# Side-chain edits in a minibinder against a Vibrio HPt domain-containing protein

The target is an HPt domain-containing protein from Vibrio.

Target sequence: MVEIKSFKPGRVAEMVGEENVEEILKGYLISVSDVLKDLRTCWLEKNVEQVRVYSHRIKSSTRLIGADDLADDFQQIESDTESANINICDDMARLTGIEVKCNDLKAEIESYLNSTTH

Starting binder sequence: SKYDYYLLKDPNDDDILYILIAIDKKTKLMIFLSIFDEDGDLVFKFEYPKAVKVRPEVRKILNEHPERVYPVNKGNLTKEEVLKIIN

The two are predicted to dock like this:
């Protein structure tokens, strides 16, 4: 049995009730997909302020579902957009890395929902 | 109105999240409406909220921790309204 380490559905259930966990997780799947597309666009345009805005937004929803490691990654991106010494949008490997982590999280959430919805 | 509305600061004294709820005046059941962060940005909006019994932790906050409770008069708040309420 594989322990879920990437997010915490039990913590979500404690916060909003077991009956509402599925809606939060499904909403996260949609939200993270949309925000990642926008994040990539503004990263490629080197729009650092919009990278901050989207990173902050997805950080908050990622924290909500208890995906604290990934939320910390977005917090670091947000902090780095505020530093005069870092050109965050020059680091394409970092963008690709965070996209991979988000896609892995989505797959885990989808697996969890499939195992609990029937 | 049919509901009493409250914006609740995260029960673990975390300043990150504020949870908007409605409690039916008649049934006393609770629904979750929205979740906001400390900047007033919408984190999540429940489209099909399910009515649940008021959780013991929420009841404790409502009764014993008024500093975490912001009564409001409606179930849809703008970012600006949230910021005025929590600051």
């Amino acid at each position: 049995m594989v322990e879920i380490k990437s997010f915490k559905p039990g913590r979500v259930a404690e916060m909003v009730g077991e009956e509402n966990v599925e809606e939060i997780l499904k909403g996260y799947l949609i939200s993270v997909s949309d925000v990642l597309k926008d994040l990539r666009t503004c990263w490629l345009e080197k729009n650092v302020e919009q990278v901050r805005v989207y990173s902050h937004r997805i950080k908050s929803s990622t924290r909500l579902i208890g995906a604290d490691d990934l939320a910390d990654d977005f917090q670091q991106i947000e902090s780095d957009t505020e530093s005069a010494n870092i050109n965050i949008c020059d680091d394409m490997a970092r963008l690709t890395g965070i996209e991979v982590k988000c896609n892995d999280l989505k797959a885990e959430i989808e697996s969890y929902l499939n195992s609990t919805t029937h | 109105s049919k509901y009493d509305y409250y914006l609740l600061k995260d029960p673990n004294d975390d300043d990150i999240l504020y949870i908007l709820i409605a409690i039916d005046k008649k049934t006393k059941l609770m629904i979750f409406l929205s979740i906001f962060d400390e900047d007033g940005d919408l984190v999540f909006k429940f489209e099909y909220p399910k009515a649940v019994k008021v959780r013991p932790e929420v009841r404790k906050i409502l009764n014993e921790h008024p500093e975490r409770v912001y009564p409001v008069n409606k179930g849809n708040l703008t970012k600006e309204e949230v910021l005025k309420i929590i600051n």

All structures here are computed, and every effect on binding is a prediction rather than a measurement.

## Trial 1: L17Y

Binder Leu17, on strand 2, rests against target Leu64. With tyrosine in its place, the design ranks worse than the starting sequence, which remains the baseline. Tyr17 touches target Ser60 and Leu64 and hydrogen-bonds to their backbones, but binder Phe32 and Phe46 leave target Val16. The larger ring may gain its bonds at the expense of packing elsewhere.

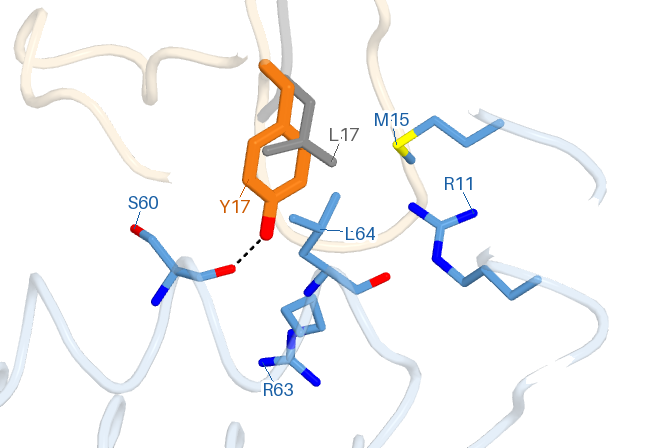
L17Y near target Met15, Ser60 and Leu64, with the old side chain gray, the new one orange and target residues blue. Dashes in these pictures mark polar contacts in a single prediction; the description keeps to bonds found in a majority of the models.

## Trial 2: D37E and R55E

Two binder loop residues change: Asp37, which hydrogen-bonds to target His56 and Ser60, and Arg55, which lies against target Glu14 and bonds to its backbone. Predicted binding is far weaker, and the binder cannot be placed reliably. Lengthening Asp37 could spoil its bonding geometry, and Glu55 could repel target Glu14, but the effects cannot be separated.

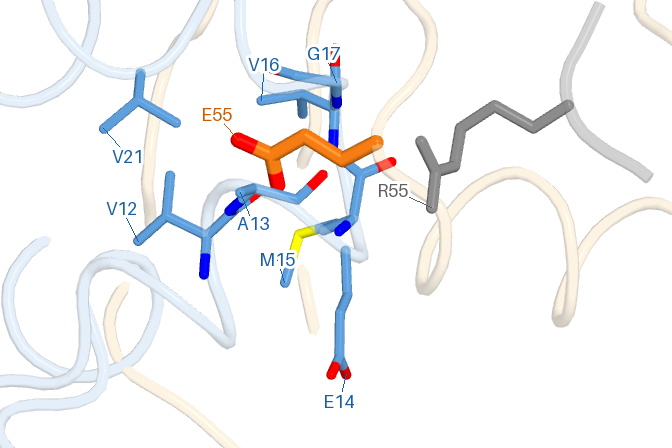
R55E, with the variant laid onto the baseline's pose, near target Glu14, Met15 and Val16.

## Trial 3: V43Y

Tyrosine replaces binder Val43, a strand 4 residue seated against target Ser60 and Ser61. The variant scores far below the baseline. No dependable bound arrangement emerges; plausibly, the strand runs too close to the target helix to admit an aromatic ring.

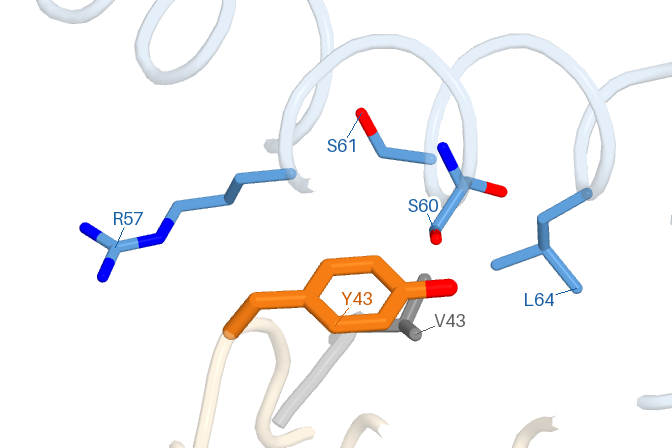
V43Y beside target Arg57, Ser60, Ser61 and Leu64.

## Trial 4: F46H

Binder Phe46 reaches from a loop to target Val16, Asn20 and Ile24. Changing it to histidine is predicted to be harmful. His46 hydrogen-bonds to target Glu23 instead, while the backbones of binder Glu47 and Tyr48 lose their bonds to that glutamate. A smaller, polar ring seems a poor cover for the hydrophobic patch.

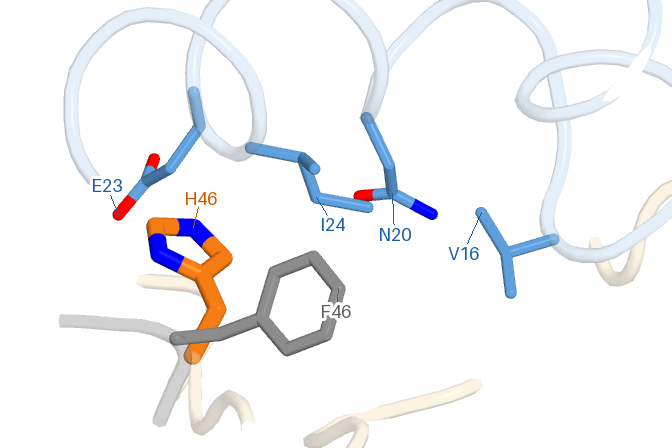
F46H among target Val16, Asn20, Glu23 and Ile24.

## Trial 5: K45R

Binder Lys45, on strand 4, only grazes target Glu23, and the edit to arginine preserves its charge. The design ranks far worse. Its placement on the target is uncertain, and the lysine's marginal contact does not explain so large an effect.

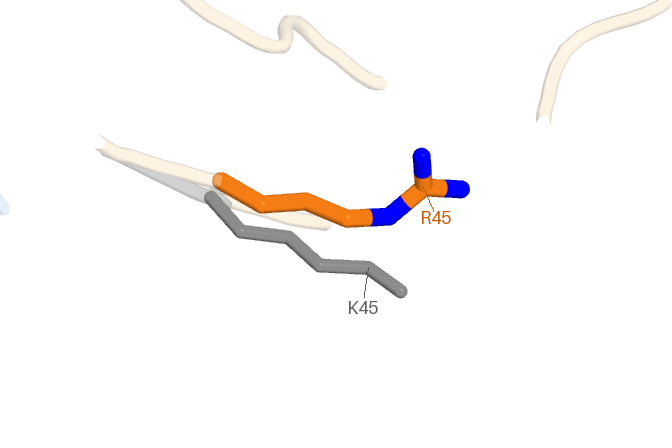
K45R, with no target residue close enough to be drawn.

## Trial 6: F46W, P49I and K50S

These edits share a binder loop, where Phe46 covers target Val16, Asn20 and Ile24, Pro49 brushes target Asn20, and Lys50 meets target Glu19. The variant scores about level with the baseline and is not kept. Trp46 still touches target Val16 and hydrogen-bonds to Asn20, whereas Ile49 and Ser50 make no lasting contact. Tryptophan may preserve enough hydrophobic surface to stand in for phenylalanine.

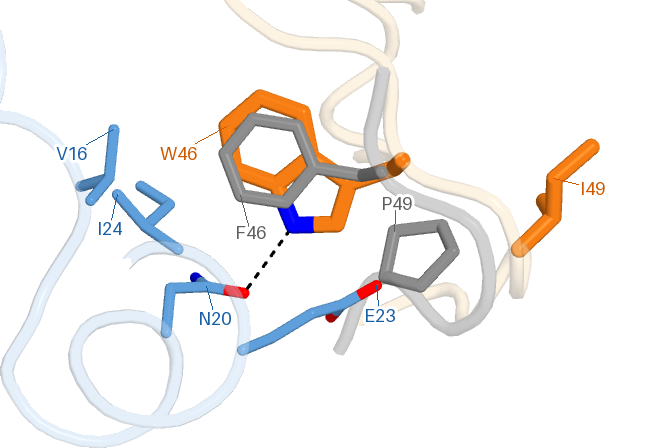
F46W and P49I near target Val16, Asn20, Glu23 and Ile24.

## Trial 7: Y48N and R55P

In the binder's loop, Tyr48 hydrogen-bonds through its backbone to target Glu23, and Arg55 bonds to the backbone of target Glu14. Together the edits are predicted to be harmless, and the baseline stands. Asn48 keeps the backbone bond, which presumably needs no particular side chain. Pro55 only skims target Glu14, while binder Phe32 gains a possibly compensating contact with target Met15.

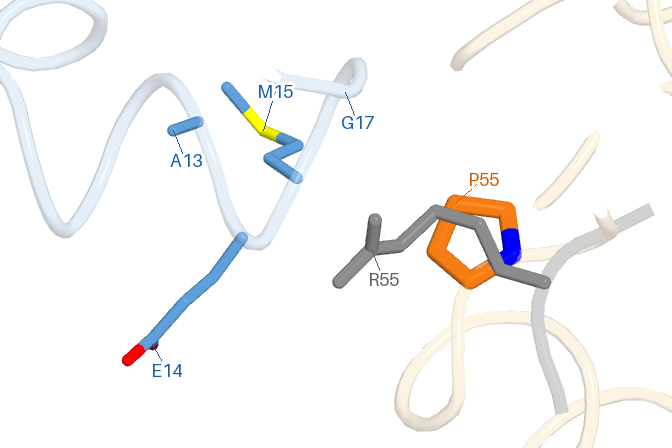
R55P beside target Ala13, Glu14, Met15 and Gly17.

## Trial 8: F44H and R55P

Histidine replaces binder Phe44, which lies on strand 4 against target Glu23 and Ile24, and proline again replaces Arg55 beside target Glu14. Predicted binding is weaker. His44 retains only target Ile24, Pro55 meets target Val16 and Gly17, and the binder's backbone bonds to target Glu23 disappear. Suspicion falls on the polar histidine, although neither edit is isolated here.

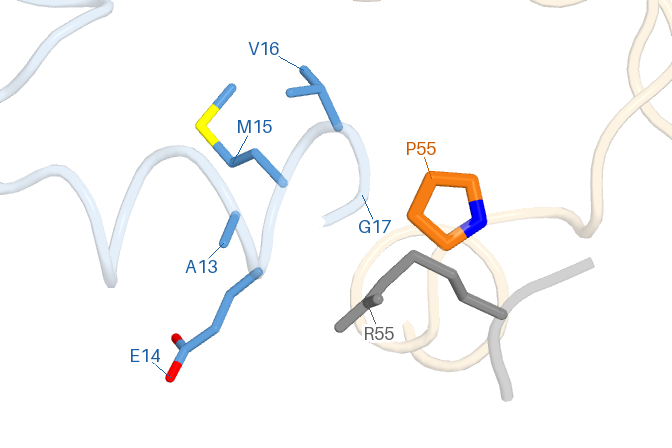
R55P near target Glu14, Met15, Val16 and Gly17.

## Trial 9: D10V, I35M and D39E

Binder Asp10, on strand 1, has no stable target contact; Ile35, on strand 3, touches target Leu64; and the loop residue Asp39 hydrogen-bonds to target His56. The combination ranks far better and becomes the baseline.

Val10 still lacks a steady partner, Met35 stays on target Leu64, and Glu39 lies against target His56, near the like-charged Glu78. The clearest gain is at unedited binder Asn12, which now touches target Met15 and hydrogen-bonds to target Arg11 and the Arg63 backbone. The benefit may therefore come from a better-seated strand 1, though no single edit can be credited.

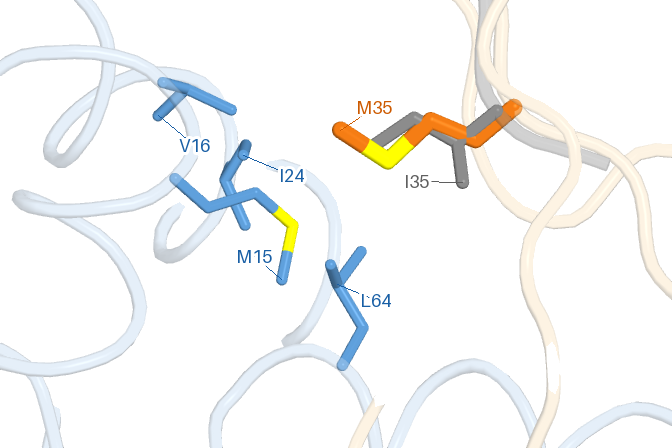
I35M among target Met15, Val16, Ile24 and Leu64.

## Trial 10: R55P

In the new baseline, binder Arg55 rests on target Val16 and Gly17. Proline, now introduced alone, is predicted to be very harmful. It makes only glancing contact with target Glu14 and Met15, and binder Asn12 loses its recently gained contacts. Because the same edit is tolerated in trial 7, its cost probably depends on the surrounding sequence and how the binder sits.

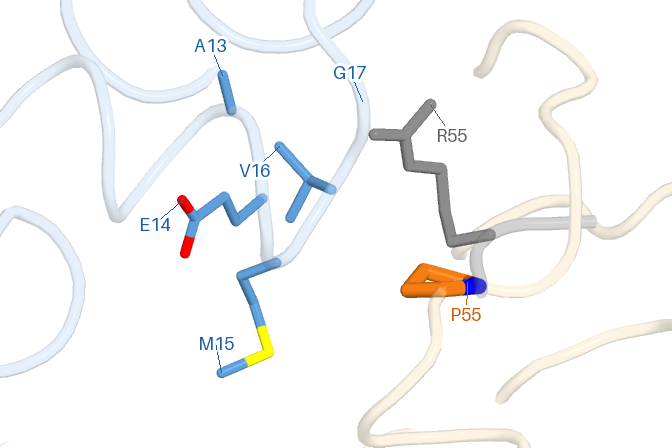
R55P alongside target Glu14, Met15, Val16 and Gly17.

## Trial 11: V43L

Binder Val43 touches target Ser60 and Ser61, and its backbone now hydrogen-bonds to the latter. The leucine variant scores below the baseline. Leu43 contacts target Arg57 and Ser60 without that bond, and binder Asn12 parts from target Arg11 and Met15. Taken with V43Y, this suggests a site with little room beyond valine.

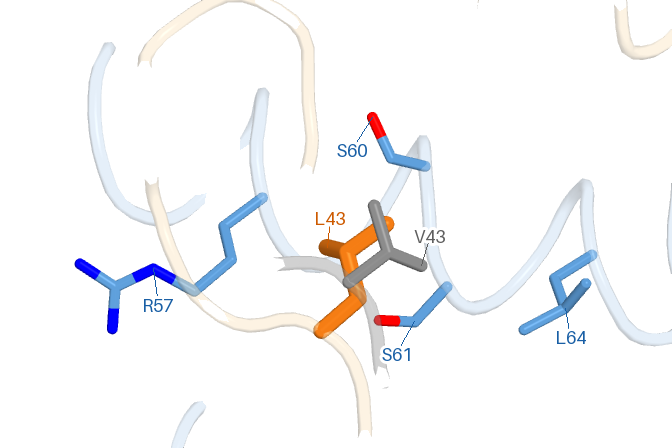
V43L near target Arg57, Ser60, Ser61 and Leu64.

## Trial 12: F44M and P49I

Methionine replaces binder Phe44, which covers target Glu23 and Ile24, and isoleucine replaces Pro49, at the fringe of target Asn20 and Glu23. Predicted binding is much weaker. Met44 shifts to target Gly27, Tyr28 and Leu64, and Ile49 settles against target Asn20 and Glu23. Binder Asn12 loses its bonds to target Arg11 and Arg63, suggesting that the new packing displaces distant parts of the interface.

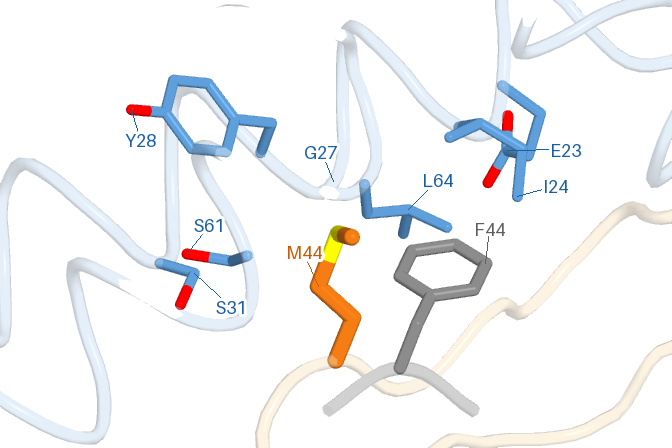
F44M among target Glu23, Ile24, Gly27, Tyr28 and Leu64.

## Trial 13: D15E, M35I and K50L

Binder Asp15, on strand 2, forms a salt bridge with target Arg63, and Met35 touches target Leu64. Binder Lys50 meets target Glu19 and bonds through its backbone to target Asn20. The edited design ranks worse. Glu15 bridges both target Lys59 and Arg63, Ile35 and Leu50 keep the old packing partners, and the bond to Asn20 is lost. That loss, or the removal of flexible methionine, may outweigh the added salt bridge.

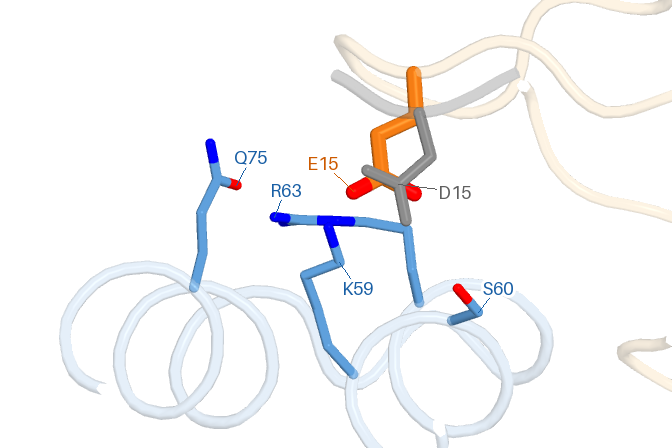
D15E beside target Lys59, Ser60, Arg63 and Gln75.

## Trial 14: D14E, M35W and F44M

The binder's loop residue Asp14 sits near the like-charged target Asp72, while Met35 touches target Leu64 and Phe44 covers target Glu23 and Ile24. This set scores far below the baseline. Glu14 reaches target Arg63 but remains near Asp72, Trp35 spreads across target Val16, Ile24 and Leu64, and Met44 meets target Ile24 and Tyr28. Binder Asn12 again loses its hold, perhaps because the reshaped hydrophobic face seats differently.

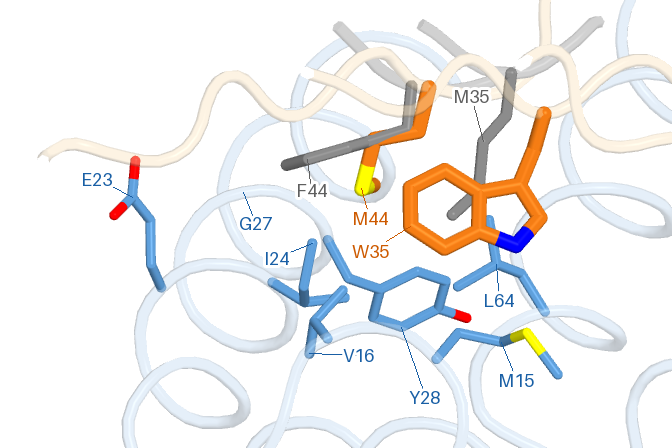
M35W and F44M near target Val16, Ile24, Tyr28 and Leu64.

## Trial 15: D14K

This edit reverses the charge of binder Asp14, the neighbor of target Asp72. Predicted binding is stronger, and D14K joins the baseline. Lys14 lies against target Arg63 and Asp72 and forms a salt bridge with the aspartate. Turning repulsion into attraction is the likely reason, and it apparently outweighs contacts lost at binder Asn12 and Lys50.

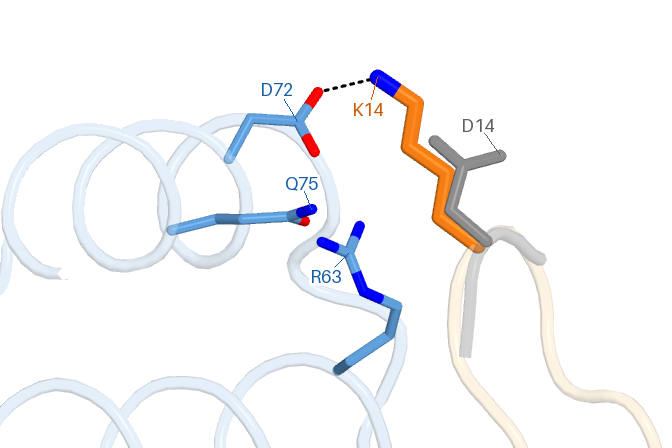
D14K beside target Arg63, Asp72 and Gln75.

## Trial 16: F32P and R55P

Prolines replace binder Phe32, on strand 3 against target Val16, and binder Arg55, now touching target Gly17. The pair is predicted to be helpful, and both edits are carried forward. Pro32 contacts target Val16 and Asn20, and Pro55 lies along target Glu14 through Gly17. Binder Val10, Met30 and Met35 gain contacts with target Met15, Val16 and Ile24, respectively. Proline often disrupts strands, but removing the bulky ring may permit a closer fit that suits Pro55; F32P is not tested alone.

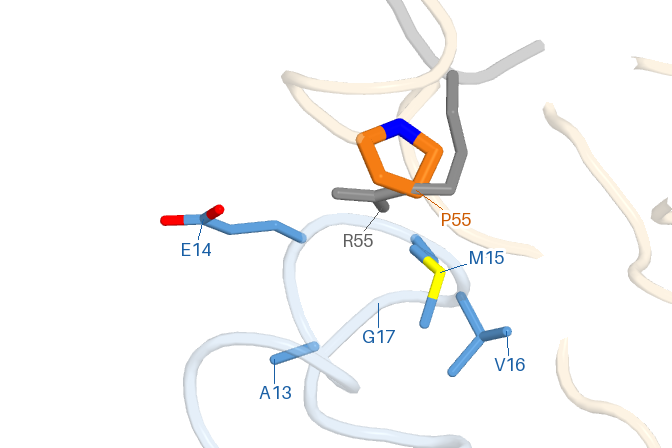
R55P with target Glu14, Met15, Val16 and Gly17.

## Trial 17: E38R

Binder Glu38, in a loop, makes only marginal contact with target Lys59. With arginine there, the design ranks about the same, and the baseline is retained. Arg38 finds no consistent partner, so charge probably matters little at this peripheral position.

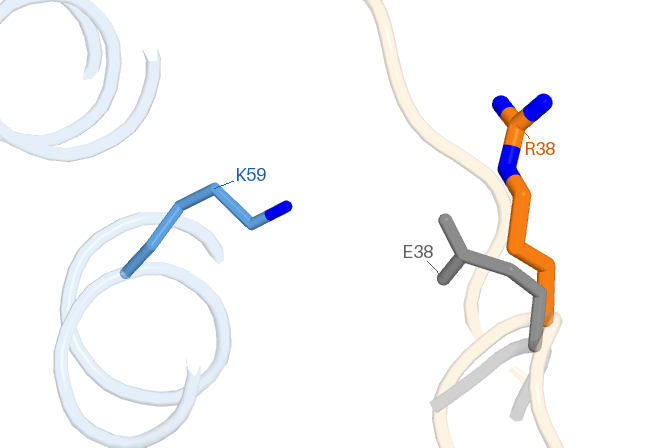
E38R near target Lys59.

## Trial 18: N12Y, D13K and V58I

Binder Asn12, on strand 1, bonds to target Arg11 and the Arg63 backbone. Its loop neighbor Asp13 forms a salt bridge with target Arg63 but lies near the target's acidic Asp68 and Asp72. Binder Val58, on helix 1, brushes target Glu14 and Met15. Predicted binding is essentially unchanged, and the edits are not kept.

Tyr12 hydrogen-bonds to target Lys8 and Asp68 and rests against Arg11 and Arg63. Lys13 touches target Arg63 and Asp68 but approaches the like-charged Lys8, and Ile58 meets target Met15. Binder Lys14 loses its salt bridge, so gains and losses may cancel.

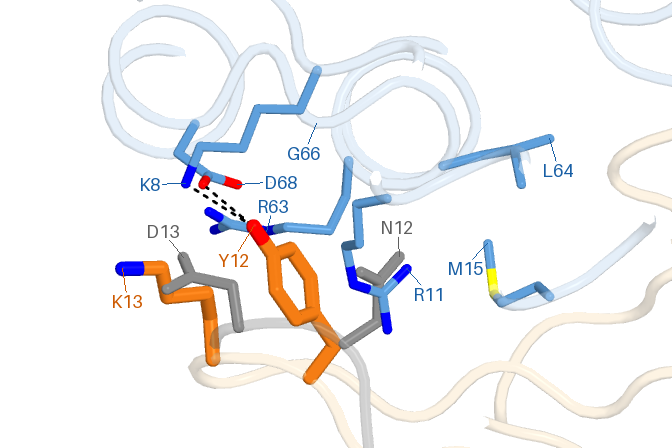
N12Y and D13K among target Lys8, Arg11, Arg63 and Asp68.

## The resulting design: D10V, D14K, F32P, I35M, D39E and R55P

The best design is that of trial 16, which includes the edits of trials 9 and 15. It ranks far better than the start, and its interface is predicted with confidence.

Final binder sequence: SKYDYYLLKVPNDKDILYILIAIDKKTKLMIPLSMFDEEGDLVFKFEYPKAVKVPPEVRKILNEHPERVYPVNKGNLTKEEVLKIIN

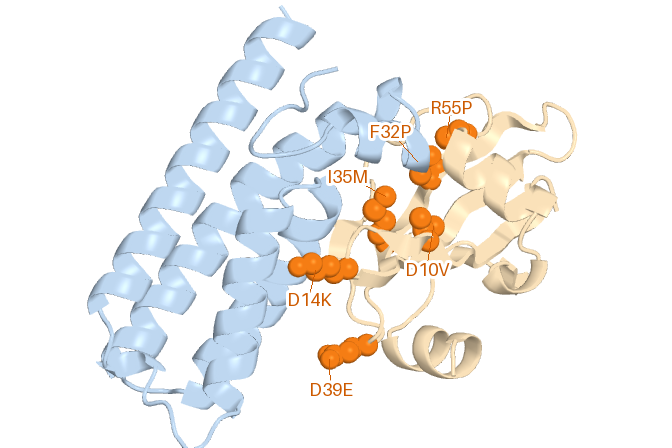
The final complex, with the target pale blue, the binder pale orange and side chains that differ from the start as orange spheres.

## What the predictions favor

The predictions favor a close hydrophobic fit over target Met15, Val16, Ile24 and Leu64. Binder Val10, Leu17, Ile19, Met30, Pro32 and Met35 supply much of it, alongside Phe44 and Phe46. Position 44 does best as phenylalanine, although its replacements all come with other edits. Position 46 favors a large hydrophobic ring, and position 43 a side chain as compact as valine. Proline at 55 is part of an improvement only alongside Pro32.

Around this core, the preferred polar contacts join binder Asn12 to target Arg11 and Arg63, binder Asp15 to target Arg63, binder Asp37 to target His56 and Ser60, and the binder backbone at 47 and 48 to target Glu23. A positive side chain at binder position 14, facing target Asp72, is the one gain traced to a single edit.

The predictions disfavor added bulk at binder positions 17 and 43, histidine at 46, arginine at 45, and the pairing of D37E with R55E. New local contacts seldom compensate when the binder loses its established hydrogen bonds at Asn12 or to target Glu23.